# Nanobody variants against a Cupin 2 domain-containing protein

The target is a Cupin 2 domain-containing protein from Alteromonadales.

Target sequence: MKVNNLFNPLPTLGDDEHFQTLLKNENVHIERIVSLGHSTADGQWYDQVQDEWVVLLTGAATLAFAEGKTVDMKAGDHIHLPAGCKHKVASTTEKEHSVWLAVHFPPST

Starting nanobody, numbered sequentially along the chain: EVQLVESGGGLVQAGGSLRLSCVASGIRVIYNRLAWYRQPPGNERDWVATIFSGVTRYADSVKGRFTVSRDNAKNTLYLQMNSLEPEDTATYYCWDQWDEIWGQGTLVTVSS

A model of the two together, with the target as the first chain:
Amino acid sequence: MKVNNLFNPLPTLGDDEHFQTLLKNENVHIERIVSLGHSTADGQWYDQVQDEWVVLLTGAATLAFAEGKTVDMKAGDHIHLPAGCKHKVASTTEKEHSVWLAVHFPPST
Amino acid sequence: EVQLVESGGGLVQAGGSLRLSCVASGIRVIYNRLAWYRQPPGNERDWVATIFSGVTRYADSVKGRFTVSRDNAKNTLYLQMNSLEPEDTATYYCWDQWDEIWGQGTLVTVSS
């Protein structure tokens, strides 16, 4: 068994966010996401077939939803994004890495 | 087990087009974050494009020329490559980021 740290090492970031699978089985996928000023391209929306629970561990971000609402997130904030909930990352801070922990799982029947 | 099989590579003249396919088994392409990478001769693998849940992203060097897409019914990922340049010559790989699985690659050669 091996102990790892979500904040060390941090990846070198280019034009895209960095995604890393931490754990996956038939029921759940857990990943680390690291952003530095990245955002979802104009006109695009995530429209996922699974539920996502995501926590922002460091940094800052704004999520936007297709119905027009936005949510600001700071370190420690978490949110449940149900399957079919169209959303995007409107912004992430350029001042530091934003480290996210995301959990994907099947929606309730 | 997860498998990814690329096809559609070949020799093409500069300015031409090709469409690559990546047929998946052991996963459903609708769920996973999937990507295309390429490895030019004698070089490291470079990121080309990613698709997840309606969002696509592209490396600056291919933006506007390449399009990633999927066909969920055929469980297949595509890369449409237009306006090809000799610098696009590489082995192209399909990548399943969620399972960390590579395909075997398909060679694209762009002649002057």

All structures and binding changes here are computed predictions, not laboratory measurements.

## 1. S53R

Does S53R in CDR2 make a better, worse or equivalent binder?

A worse binder, as predicted, so Ser53 stays. Serine rests against the target's Gln48 and shares a backbone hydrogen bond with Asp47. Arginine keeps these and reaches further, adding hydrogen bonds to the target's Gln48, Gln50 and His104 and a salt bridge to Glu52. However, the binder's Phe52 leaves the target's Gln48, and Trp98 and Asp99 stop packing against its Lys24. Accommodating the long side chain may cost more than it gains.

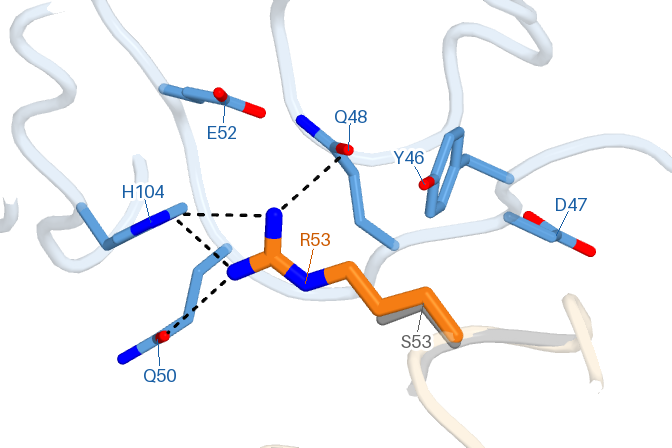
S53R beside the target's Asp47, Gln48, Gln50, Glu52 and His104, with the old side chain gray, the new one orange and target residues blue. These views use one predicted model apiece and draw its polar contacts as dashes; the discussion ignores those that don't recur across predictions.

## 2. S53N

What does S53N do to binding?

It is predicted to impair binding greatly and is discarded. Asparagine retains serine's contacts and also presses against the target's Asp47. Elsewhere, the binder's Phe52 loses the target's Gln48, Gln97 loses its backbone hydrogen bond to Thr21, and Trp98 leaves Lys24. A modest enlargement here appears to disturb both CDR2 and CDR3.

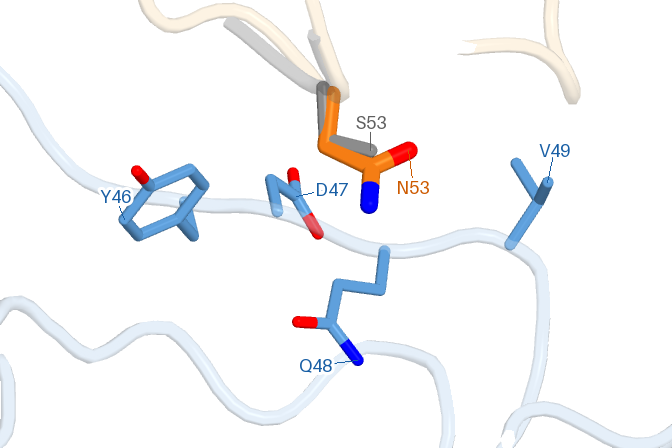
S53N with the target's Tyr46, Asp47, Gln48 and Val49.

## 3. R28I and G54N

Are R28I and G54N together a help, a hindrance or neither?

Neither, really: predicted binding is about the same, and the parent sequence stands. Position 28 in CDR1 makes no lasting contact with either side chain. In CDR2, Gly54 only grazes the target's Gln44 and Trp45, and asparagine merely extends that light touch to Asp47. Neighboring binder contacts shift or lapse, with no apparent net effect.

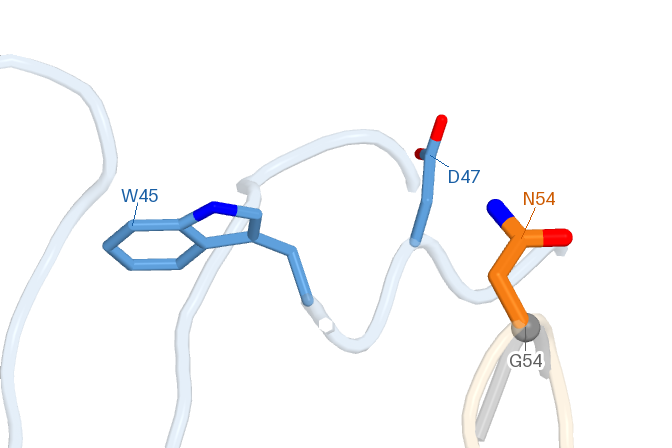
G54N near the target's Trp45 and Asp47.

## 4. I30W and R33G

Is the variant with I30W and R33G a better, worse or equivalent binder?

A far worse binder by prediction, and it is dropped. In the parent's CDR1, Ile30 touches the target's Val49, while Arg33 lies against Phe19 and forms a salt bridge with Glu31. The variant has no reliably modelled placement, so its contacts are unknown. Losing arginine's charge and reach is a plausible cause, though the pair does not isolate it.

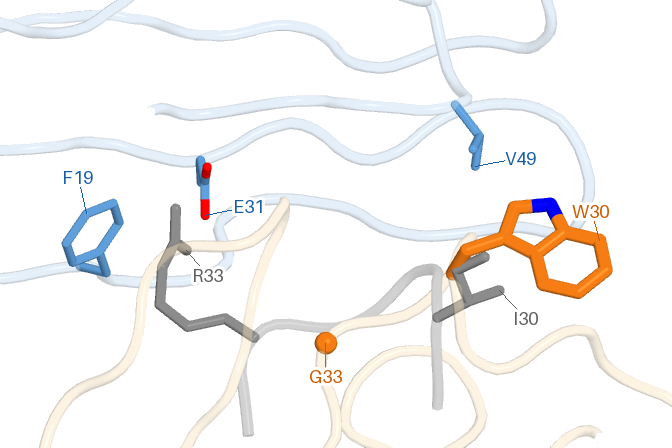
I30W and R33G with the target's Phe19, Glu31 and Val49.

## 5. R33E and D99A

How do R33E and D99A affect binding?

They impair predicted binding and are not kept. Glu33 gives up arginine's contact with the target's Phe19 and replaces attraction to Glu31 with a nearby like charge. In CDR3, Ala99 cannot make aspartate's salt bridge to the target's Lys24, although the binder's Glu100 takes over that pairing. Either substitution could contribute to the decline.

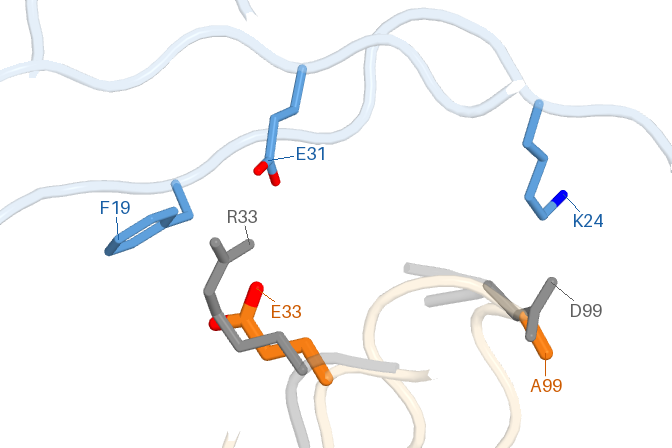
R33E and D99A with the target's Phe19, Lys24 and Glu31.

## 6. I30L and D99G

What is the verdict on I30L with D99G: help, hindrance or neither?

A predicted hindrance, so the parent sequence remains. Leucine meets the target's Val49 as isoleucine does. Glycine, however, gives up the salt bridge to the target's Lys24, and the binder's Trp98 also slips off that lysine. The weakened hold on Lys24 is the likelier explanation, though neither substitution is tested alone.

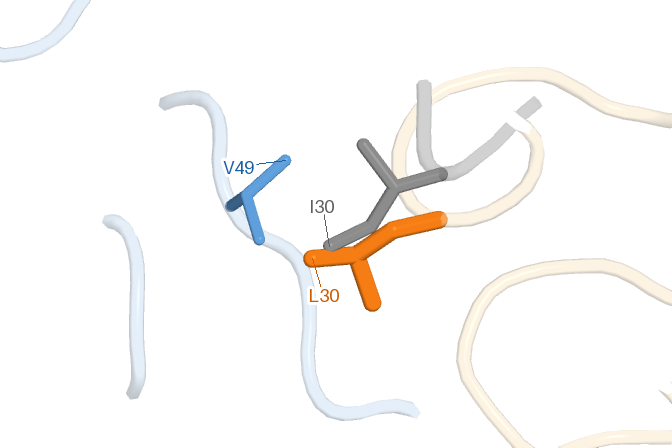
I30L beside the target's Val49.

## 7. Y31S and G54F

Do Y31S and G54F give a better, worse or equivalent binder?

A better binder in the prediction, and this variant becomes the parent sequence. Ser31 in CDR1 gives up tyrosine's packing against the target's Val49 and Gln50, and Ile30 also loosens from Val49. Phe54 lays its ring against the target's Asp47, where glycine offers no side chain, and Ser53 changes how it hydrogen-bonds to that residue's backbone. The added surface may explain the gain, but the credit belongs to the pair.

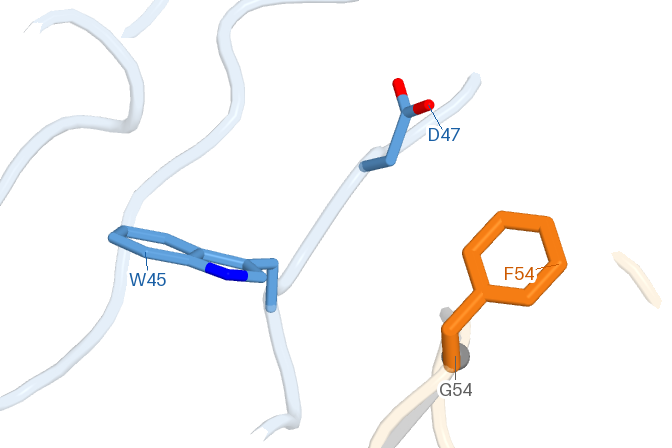
G54F with the target's Trp45 and Asp47.

## 8. R57L

What effect does R57L in CDR2 have on binding?

It is expected to impair binding severely, so Arg57 is retained. Arginine lies against the target's Asp16 and Phe19 and forms a salt bridge with Asp16. The leucine variant cannot be placed on the target with confidence. A shorter, hydrophobic side chain is probably a poor match for this acidic loop.

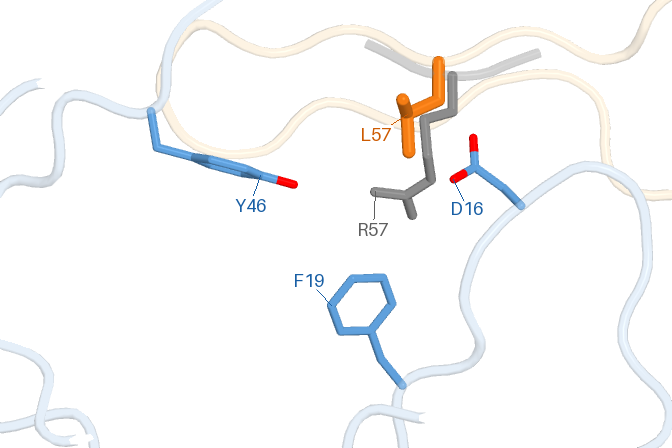
R57L with the target's Asp16, Phe19 and Tyr46.

## 9. I30W and S31M

Would I30W with S31M help, hinder or do neither?

Neither, according to the prediction, and the parent sequence is unchanged. Ile30 and Ser31 only brush the target's Val49. Trp30 packs against it, Met31 covers both Val49 and Gln50, and the binder's Phe52 gains the target's His104. Extra contact evidently need not improve a design. The tolerance of tryptophan here also points toward R33G as the main problem in variant 4.

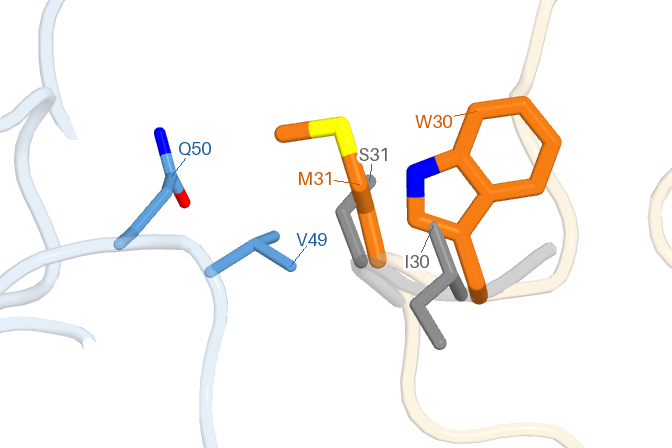
I30W and S31M beside the target's Val49 and Gln50.

## 10. R33K

Does R33K leave the nanobody a better, worse or equivalent binder?

A far worse predicted binder, so Arg33 stays. Lysine preserves both the packing on the target's Phe19 and the salt bridge to Glu31, while the binder's Gln97 loses a hydrogen bond to the target's Thr21. That hardly explains so large a drop. Arginine's flat guanidinium group may offer a geometry that positive charge alone cannot replace.

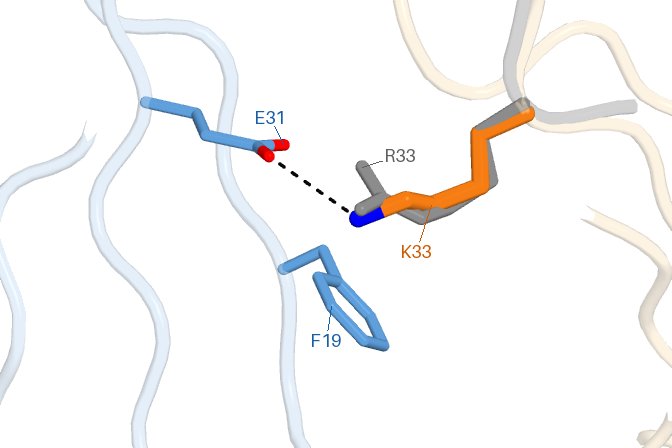
R33K with the target's Phe19 and Glu31.

## 11. W98Y

How does binding respond to W98Y in CDR3?

Predicted binding falls sharply, and Trp98 is kept. Tyrosine maintains the backbone hydrogen bond to the target's Thr21 and the packing against Lys24 and His29, but no longer reaches His104. Tryptophan's larger double ring seems necessary to span this patch of the target's strands.

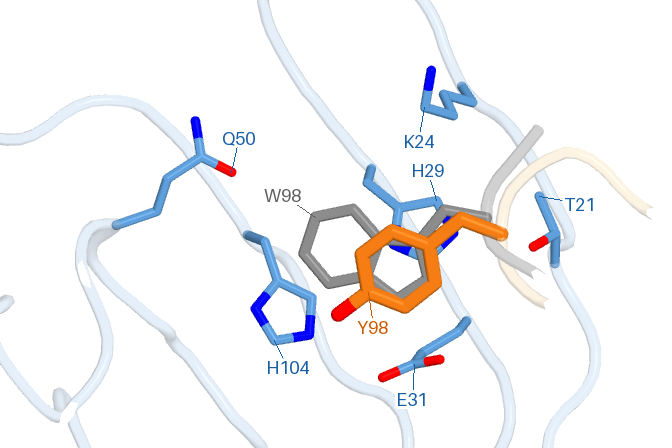
W98Y with the target's Thr21, Lys24, His29 and His104.

## 12. F52R and F54M

Do F52R and F54M in CDR2 count as a help, a hindrance or neither?

A major hindrance by prediction, and both are discarded. Phe52 rests against the target's Tyr46 and Gln48, whereas arginine turns toward Phe19 and forms a salt bridge with Asp16. Met54 only skims Asp47, against which phenylalanine packs. The new salt bridge apparently cannot compensate for removing both rings from this target loop.

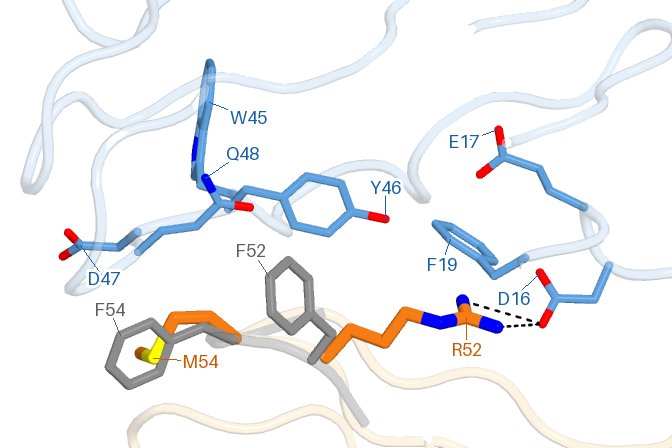
F52R and F54M with the target's Asp16, Phe19, Tyr46, Asp47 and Gln48.

## 13. S31Q

Is the S31Q variant a better, worse or equivalent binder?

A better binder, as modelled, and it becomes the parent sequence. Serine scarcely reaches the target's Val49. Glutamine packs against both Val49 and Gln50, and the binder's Ile30 settles back onto Val49. Tyrosine and methionine reach the same residues, so length is probably not the whole story. A flexible side chain with a polar tip may suit this spot.

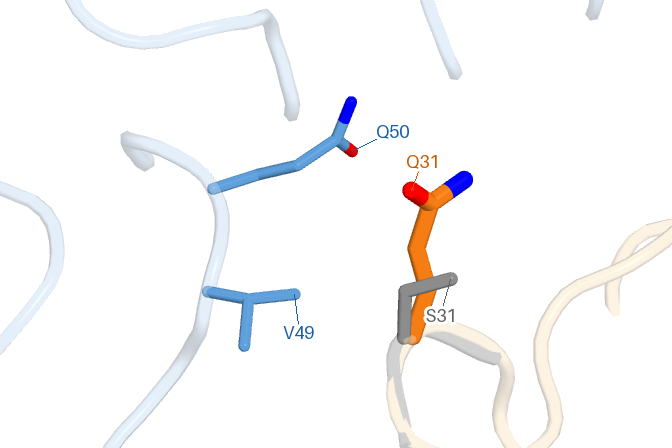
S31Q beside the target's Val49 and Gln50.

## 14. T50A and S53T

What do T50A and S53T in CDR2 do to binding?

They are predicted to impair it greatly and are not adopted. Ala50 loses threonine's faint contact with the target's Asp16. Thr53 keeps the hydrogen bond to the backbone of the target's Asp47, but packs against Asp47 and Gln48 instead of Tyr46. The binder's Ile30 and Gln31 lose the target's Val49 and Gln50, respectively. Threonine's extra methyl group may shift the fit, though T50A could share the blame.

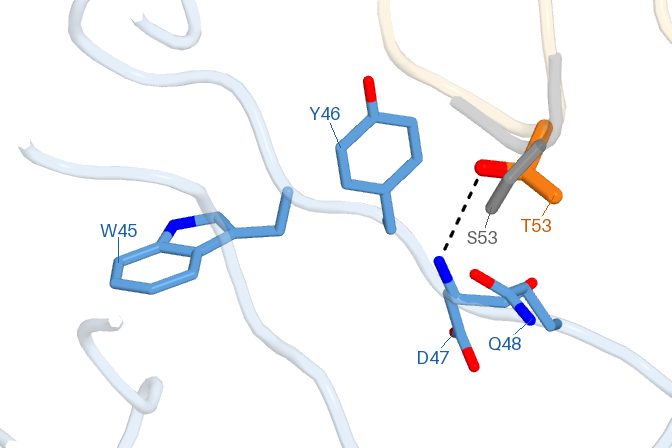
S53T with the target's Tyr46, Asp47 and Gln48.

## 15. F52L and R57K

Should F52L with R57K be judged a help, a hindrance or neither?

A large predicted hindrance, leaving the parent sequence in place. Leu52 holds the target's Tyr46 but loses Gln48 and His104. Lys57 forms salt bridges with the target's Asp16 and Glu17, yet lacks the hydrogen bonds that arginine makes in this parent to the backbone of Asp15 and Ser39. Each substitution preserves general chemical character while losing specific contacts, and their effects cannot be separated.

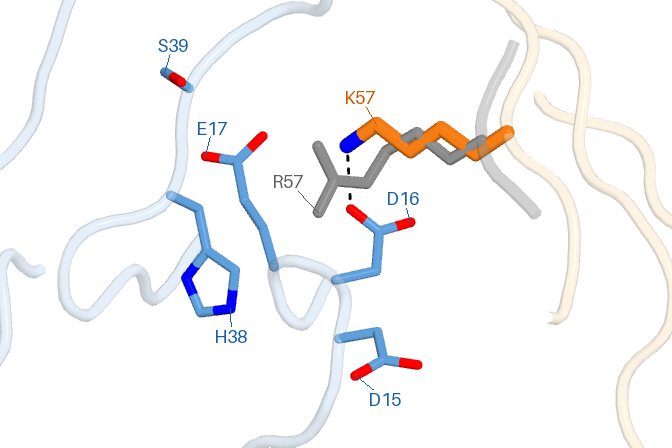
R57K with the target's Asp15, Asp16, Glu17 and Ser39.

## 16. S53N

On the current parent sequence, does S53N give a better, worse or equivalent binder?

Again a far worse predicted binder, so serine remains. Asparagine keeps serine's contacts with the target's Tyr46 and the Asp47 backbone, adding packing against Asp47 and Gln48. Meanwhile, the binder's Ile30 leaves the target's Val49 and Gln31 leaves Gln50. As in variant 2, local gains seem to come at the expense of the wider fit.

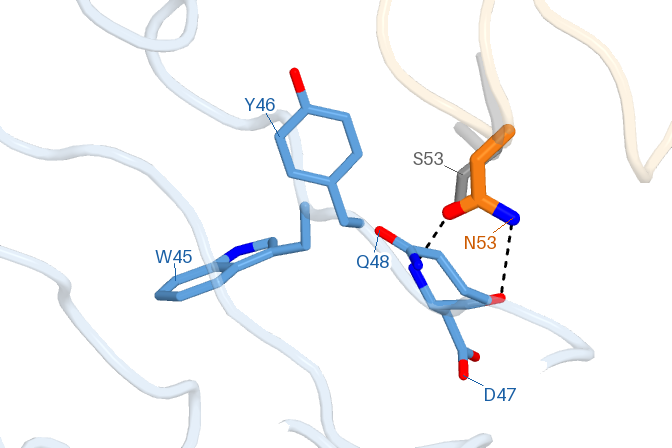
S53N with the target's Trp45, Tyr46, Asp47 and Gln48.

## 17. I30L and R57G

What happens to binding with I30L and R57G?

It is predicted to weaken, and the pair is dropped. Leu30 still meets the target's Val49, but Gly57 loses all of arginine's contacts, including the salt bridge to Asp16. The framework residues Trp47 and Asp60 pick up the target's Asp15, which may soften the loss. The missing arginine is the likelier cause, although I30L is not isolated.

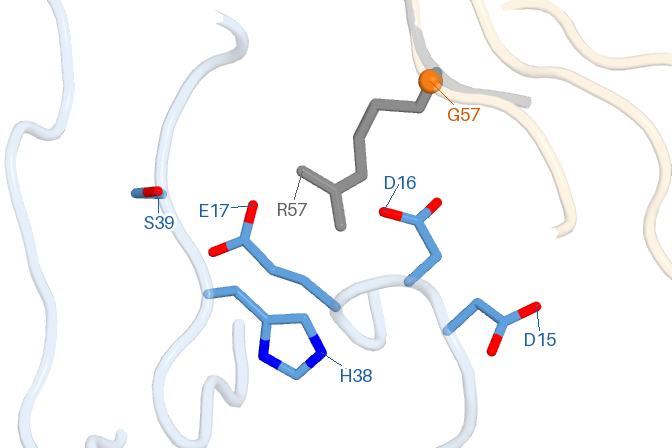
R57G with the target's Asp15, Asp16, Glu17 and Ser39.

## What does this target want from a binder?

The best design is variant 13, which differs from the start by Y31Q and G54F. It is predicted to bind far better, with a confidently modelled interface.

Final sequence: EVQLVESGGGLVQAGGSLRLSCVASGIRVIQNRLAWYRQPPGNERDWVATIFSFVTRYADSVKGRFTVSRDNAKNTLYLQMNSLEPEDTATYYCWDQWDEIWGQGTLVTVSS

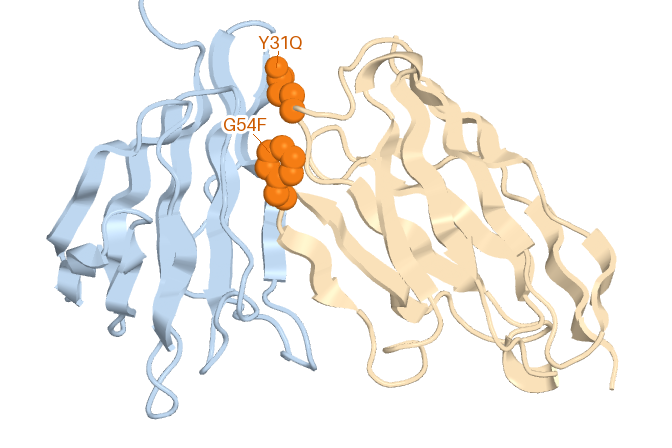
The final complex, with the target pale blue, the binder pale orange and the side chains that differ from the start as orange spheres.

The predictions favor arginine at binder positions 33 and 57, facing the target's Phe19 and Glu31 and its acidic Asp16 loop, respectively. In CDR3, they favor Trp98 across the target's Lys24, His29 and His104, and probably an acidic residue at 99 for Lys24. Gln97, never varied, hydrogen-bonds to the target's Thr21.

Along the target's loop from Gln44 to Gln50, the preferred arrangement is a small serine at binder position 53 between Phe52 and Phe54, though evidence for both rings comes from paired substitutions. The unvaried Val55 and Thr56 add packing and hydrogen bonds. Glutamine is favored at binder position 31, against the target's Val49 and Gln50, while position 30 appears more tolerant.

The predictions argue against enlarging Ser53, shrinking Trp98 or replacing either interface arginine, even with lysine. They also discourage gaining contacts at one position by loosening those elsewhere.